# Mutational analysis of a minibinder against a DUF2171 domain-containing protein

The target was a DUF2171 domain-containing protein from Myxococcota.

Target sequence: MAFHVQVGDQLFLEEGGEEIGAVRKVANDHLVVYVEAAGDFVVPGPWVRAAHDGKVVLDPAKVDASFLAAAAGAHERESEEAHRGEA

Starting binder sequence: GMIVKVKAYAEGGNVILVAYDENGNEVKKAFPIEKIDKYKALREFPKYVPPEKIVKMRRLLKKLLKELKQ

A model of the two together, with the target as the first chain:
Amino acid sequence: MAFHVQVGDQLFLEEGGEEIGAVRKVANDHLVVYVEAAGDFVVPGPWVRAAHDGKVVLDPAKVDASFLAAAAGAHERESEEAHRGEA
Amino acid sequence: GMIVKVKAYAEGGNVILVAYDENGNEVKKAFPIEKIDKYKALREFPKYVPPEKIVKMRRLLKKLLKELKQ
């Protein structure tokens, strides 16, 4: 089943979680995603649990350890960031 | 061109999203505060906004809307 994913969609590690990044590229069998403070990762199609309403939700049981570490770091950096709200 | 800078601020009952491309061209779009959906607002904005700026703009909007609801 093909998911309807667009560039810029919100990326979540699991349903109900916090946003960890956004989709950079949509390919036939994978996504390239930006994970905040960690950079780009390849997300194979099987890691995607759901895609709806401009959100991509992964299955944490299927993602690899490297991605999990990046997602955890994104959450920690979000908590520490108290900078200007301008990019 | 590609968007390289983004801003968000409130003005006259609206949230103003501003993007600048690599050539200095500016794009502004206004959304009424009571109707803005930060998710849909970003989808209506120019398609060349890089993910890093999309994430930052979502954070800007979240902070701004929280302050406006006080």

All structures and binding effects reported here were computed rather than measured.

## 1. Methionine in place of Glu52

Glu52, in the binder's second helix, formed a salt bridge with target Arg24 and lay against Tyr34. Once methionine took its place, predicted affinity fell. The variant could not be placed reliably on the target, possibly because a neutral side chain could not pair with the arginine.

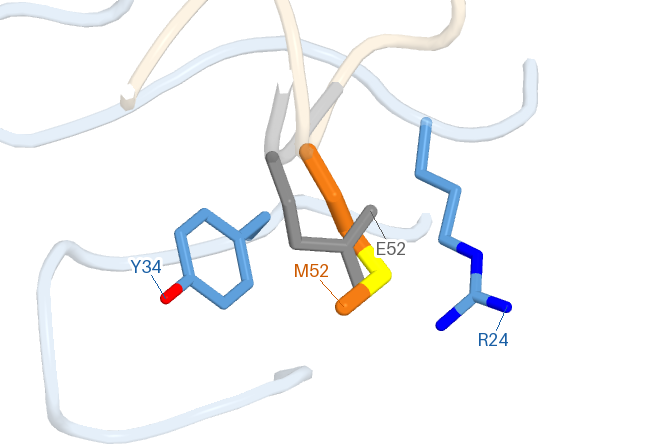
Methionine (orange) in place of Glu52 (gray), with target Arg24 and Tyr34 (blue). Only one of the repeated predictions is pictured each time, with dashes for its possible hydrogen bonds; the text counts only contacts that most of the models share.

## 2. Glutamate in place of Arg58

Arg58, also in the second helix, hydrogen-bonded to the backbone of target Gly8, touched Gln10 and formed a salt bridge with Glu19. The prediction for glutamate was a loss of affinity. No dependable binding geometry emerged, but the reversed charge would plausibly have repelled Glu19.

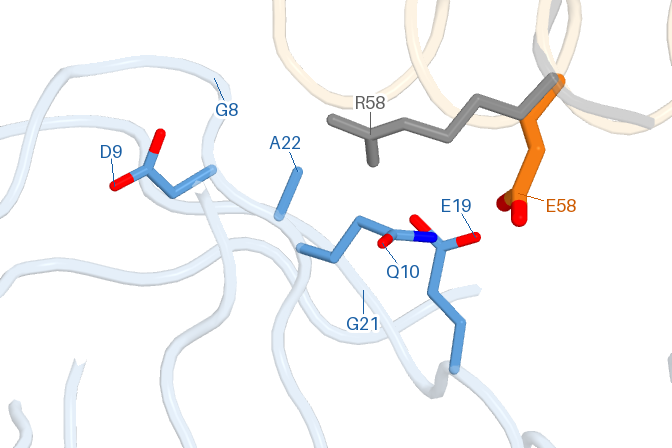
Glutamate in place of Arg58, overlaid on the parent's pose, with target Gly8, Gln10 and Glu19.

## 3. Lysine in place of Glu52

Lysine reversed the charge of the binder residue facing target Arg24 and Tyr34. The mutation was predicted to reduce affinity. Its contacts were uncertain, although repulsion from Arg24 may have accompanied the loss of the salt bridge. The starting design remained the parent.

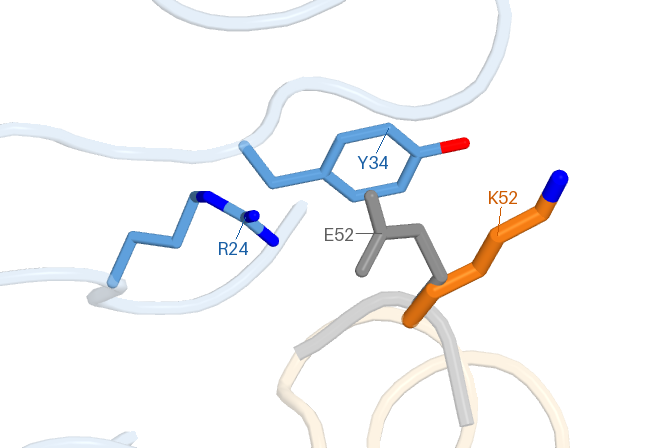
Lysine in place of Glu52, with target Arg24 and Tyr34.

## 4. Glycine in place of Pro46

Pro46, in the binder's first helix, had no consistent target contact. A large enhancement of predicted binding followed the mutation to glycine, and this variant became the parent.

Gly46 only grazed target Val7 and Gly8, but contacts changed elsewhere. Target Glu19 gained a salt bridge with binder Lys38 and a hydrogen bond with Tyr39, while losing its salt bridge with Arg58. Binder Lys40 now reached target Asp53. Proline restricts the backbone and lacks the amide hydrogen used in helical bonding, so its removal may have let the helix settle against the target.

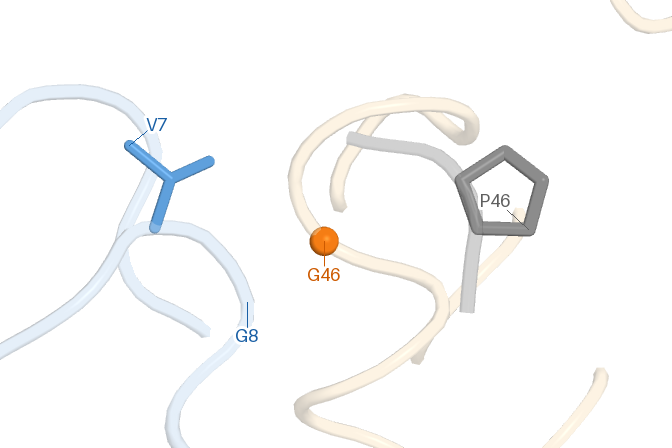
Glycine in place of Pro46, with the old binder overlaid on the new pose beside target Val7 and Gly8.

## 5. Leucine in place of Lys40

Lys40, in the first helix, rested against target Asp53 and formed a salt bridge with it. The leucine variant was predicted to be an improved binder and became the parent. Leu40 kept the contact without the charge pairing. The salt bridge may have been worth little, and leucine's preference for helices may have helped.

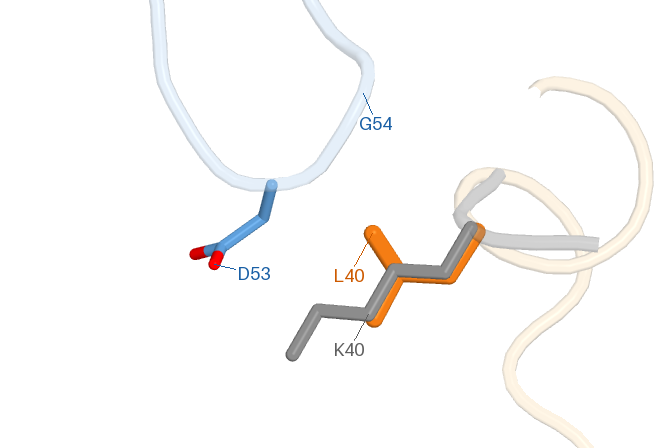
Leucine in place of Lys40, with target Asp53 and Gly54.

## 6. Tryptophan in place of Pro51

Pro51, in the second helix, fitted against target Ala22, Arg24 and Tyr34. With tryptophan there, the target was expected to be held far more weakly. No reliable complex was obtained, suggesting that the bulky indole could not occupy a site suited to proline's compact ring.

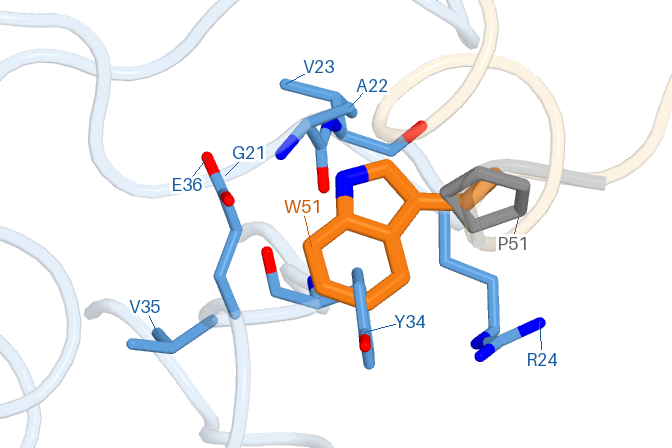
Tryptophan in place of Pro51, overlaid on the parent's pose, with target Ala22, Arg24 and Tyr34.

## 7. Threonine in place of Lys56

Lys56, in the second helix, only brushed target Glu81. Once threonine was introduced, predicted affinity was essentially unchanged, and the parent was retained. Thr56 made no persistent target contact, consistent with a peripheral position.

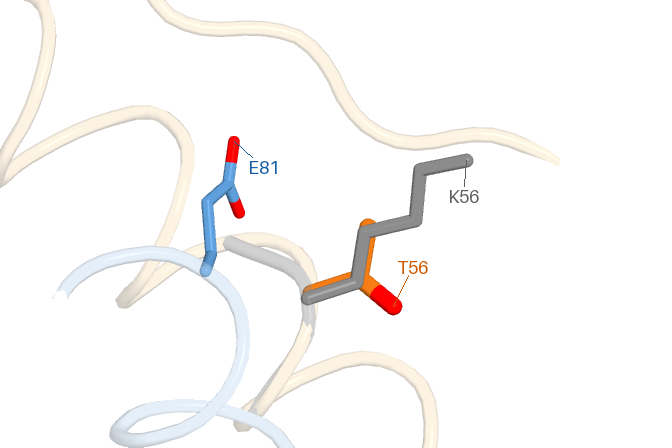
Threonine in place of Lys56, with target Glu81.

## 8. Glutamine in place of Lys5

Lys5, in the binder's first strand, made marginal contact with target Ala87. The prediction for glutamine showed no real difference, and it was not carried forward. Gln5 had no stable partner on the target, so the original contact appeared dispensable.

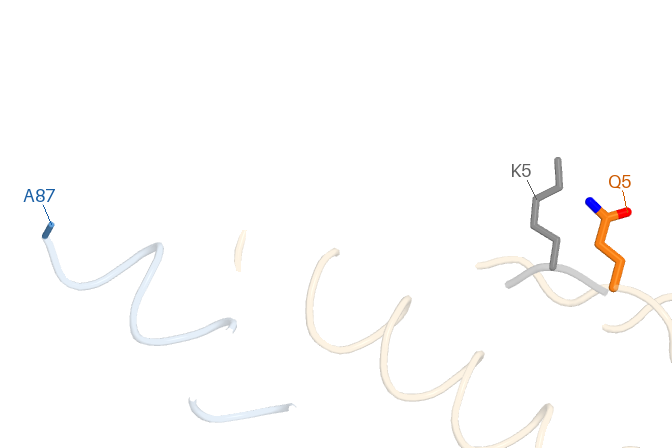
Glutamine in place of Lys5, with target Ala87.

## 9. Leucine in place of Tyr39

Tyr39, in the first helix, packed against target Gln10, Phe12, Glu19, Gly54 and Lys55, and hydrogen-bonded to Glu19. Leucine was predicted to reduce affinity sharply.

Leu39 lay against target Asp53 and Gly54. Elsewhere the binder gained contacts with target Gly8 and Val23, but its Leu40, Leu42 and Pro51 lost their packing against Asp53, Gln10 and Tyr34, respectively. Leucine probably could not replace the broad ring and hydroxyl of tyrosine.

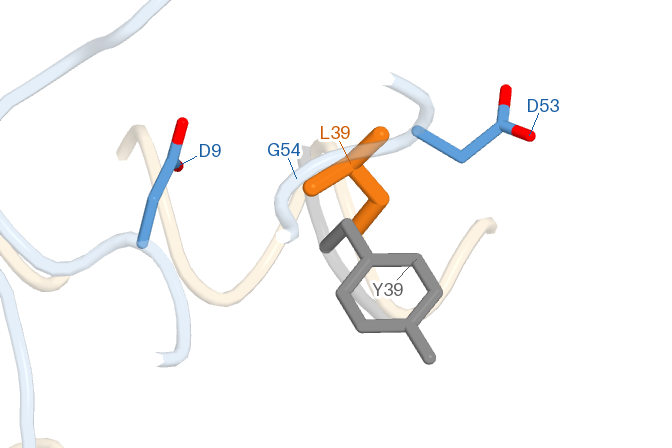
Leucine in place of Tyr39, with the old binder overlaid on the new pose beside target Asp9, Asp53 and Gly54.

## 10. Glutamine in place of Arg43

In the parent's first helix, Arg43 touched target Gln6 and formed a salt bridge with Asp9. A large impairment of modelled binding followed the mutation to glutamine.

Gln43 merely skimmed target Gly54. Binder Leu42 lost contact with target Gln10, and binder Arg58 switched its salt bridge from Glu36 to Glu19. A shorter, neutral side chain apparently could not anchor the helix at Asp9.

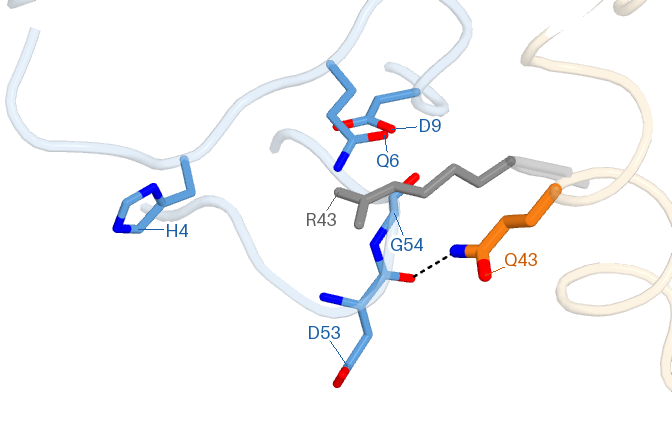
Glutamine in place of Arg43, with target Gln6, Asp9 and Gly54.

## 11. Valine in place of Arg43

Valine put a small, branched side chain where the binder's arginine had reached target Gln6 and Asp9. The computed verdict was a greatly impaired binder. Its placement was uncertain, and loss of the salt bridge was again a likely cause, perhaps compounded by valine's low helix propensity.

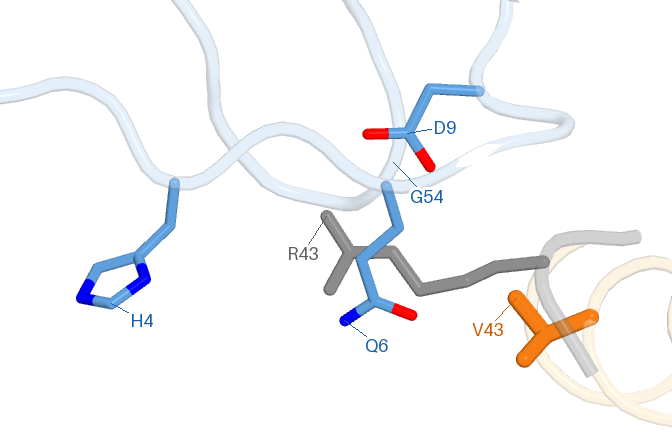
Valine in place of Arg43, with target His4, Gln6, Asp9 and Gly54.

## 12. Tyrosine in place of Glu52

In this parent, Glu52 still engaged target Arg24 and Tyr34, but also lay near the like-charged Asp40. With tyrosine there, the target was expected to be held far more weakly. No trustworthy pose resulted. Together with the methionine and lysine variants, this suggested that pairing with Arg24 outweighed any repulsion from Asp40.

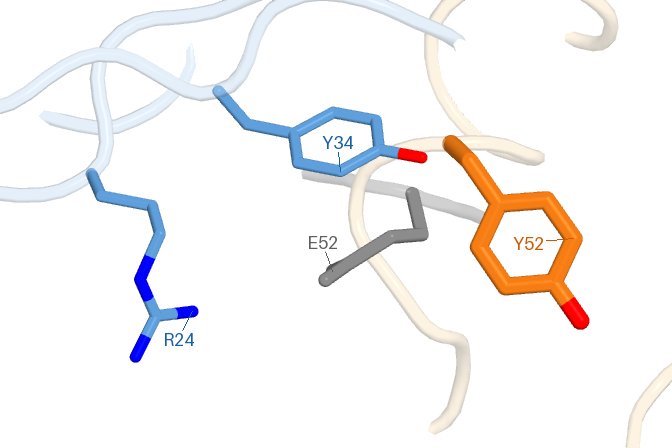
Tyrosine in place of Glu52, with target Arg24 and Tyr34.

## 13. Arginine in place of Tyr39

Binder Tyr39 hydrogen-bonded to target Glu19 within a patch that included Phe12 and Lys55. Once arginine replaced it, predicted affinity dropped steeply. The binding geometry was unresolved. Although arginine could in principle pair with Glu19, the result pointed, as with leucine, to a need for tyrosine's shape and hydrogen bonding.

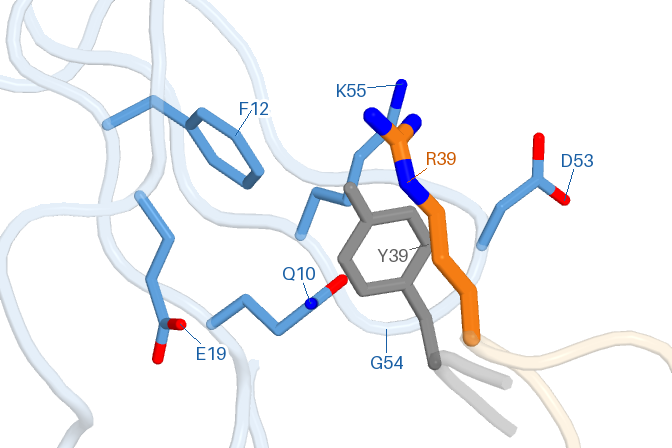
Arginine in place of Tyr39, with target Gln10, Phe12, Glu19 and Lys55.

## 14. Glutamate in place of Lys56

Glutamate reversed the charge of binder Lys56, which lightly touched target Glu81. The prediction indicated no real difference in affinity, and the parent was kept. Glu56 formed no lasting target contact, supporting the inference that charge mattered little here.

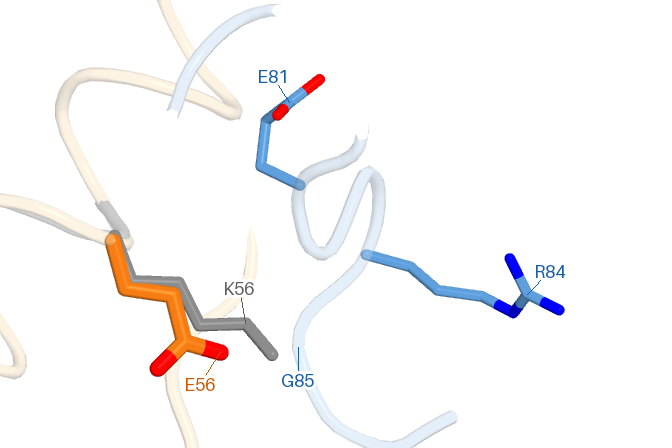
Glutamate in place of Lys56, with target Glu81, Arg84 and Gly85.

## 15. Arginine in place of Val55

Val55, in the second helix, nestled against target Gly21, Tyr34 and Glu36. Arginine was predicted to reduce affinity greatly.

Arg55 formed a salt bridge with Glu36 but lost the other packing. The binder shifted, moving its Glu52 away from target Asp40 and breaking a salt bridge between its Lys62 and target Glu19. The new charge pair apparently could not compensate for a poorer fit.

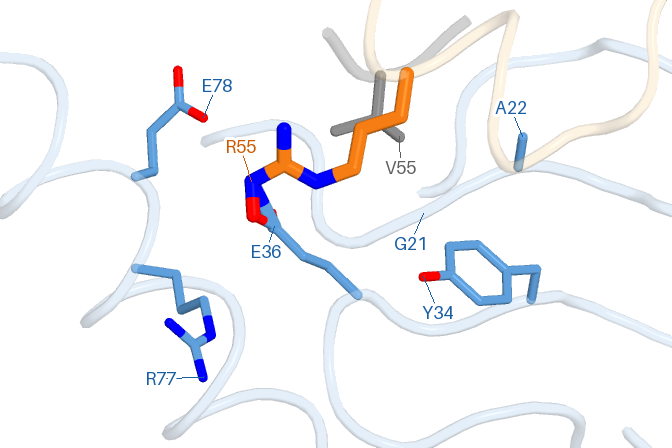
Arginine in place of Val55, with target Gly21, Tyr34 and Glu36.

## 16. Methionine in place of Phe45

Phe45, in the first helix, made no sustained target contact. An enhancement of predicted binding followed the mutation to methionine, and this variant became the parent. Met45 likewise lacked a regular target partner, and the salt bridge between binder Lys62 and target Glu19 disappeared. The contacts did not explain the gain.

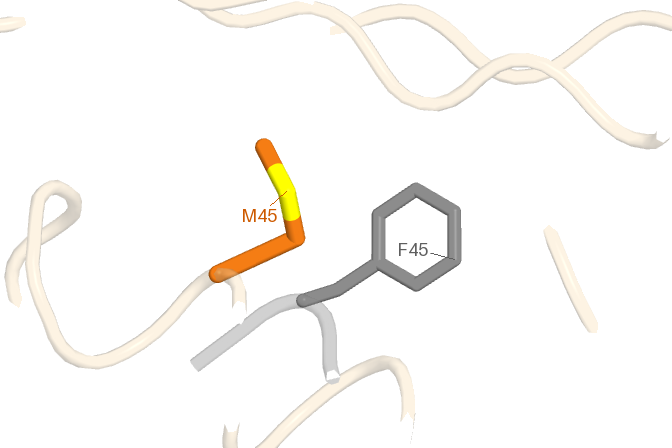
Methionine in place of Phe45, with no target residue near enough to be drawn.

## 17. Isoleucine in place of Arg43

Binder Arg43 had retained its contact with target Gln6 and its salt bridge with Asp9. The isoleucine variant was predicted to be a much poorer binder. It could not be positioned with confidence, probably because isoleucine, like glutamine and valine, lacked arginine's reach and charge.

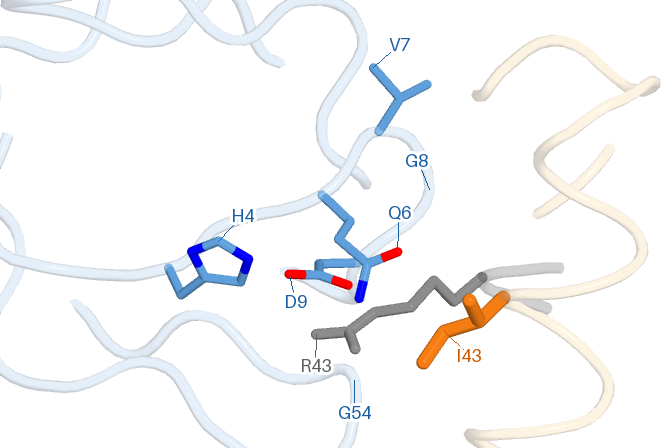
Isoleucine in place of Arg43, with target His4, Gln6, Asp9 and Gly54.

## The resulting design and the target's preferences

The best design carried leucine in place of Lys40, methionine in place of Phe45 and glycine in place of Pro46. It ranked far above the start in predicted binding, and its interface was modelled with confidence.

Final binder sequence: GMIVKVKAYAEGGNVILVAYDENGNEVKKAFPIEKIDKYLALREMGKYVPPEKIVKMRRLLKKLLKELKQ

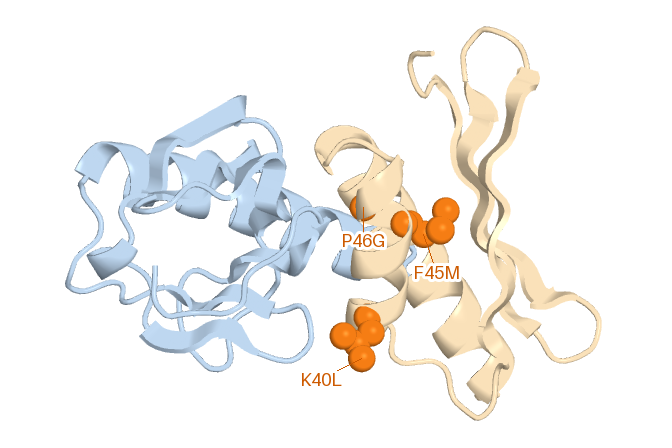
The final complex, with the target pale blue, the binder pale orange and side chains differing from the start as orange spheres.

The predictions favored an interface carried by two binder helices. On the first, they preferred tyrosine at position 39, packed against target Phe12 and hydrogen-bonded to Glu19, and arginine at 43, paired with Asp9. Leu40, Met45 and glycine rather than proline at 46 each improved the design, although the latter two had little or no direct contact.

On the second helix, they favored compact side chains at 51 and 55 against target Tyr34, an acidic residue at 52 facing Arg24, and arginine at 58 near Glu19 and Glu36. Binder Lys38 and Arg59 also paired with acidic target residues but were not varied, while positions 5 and 56 tolerated the mutations tried. The predictions argued against bulky residues at 51 or 55, loss of the tyrosine at 39, removal of the charge at 43 or 52, and charge reversal at 52 or 58.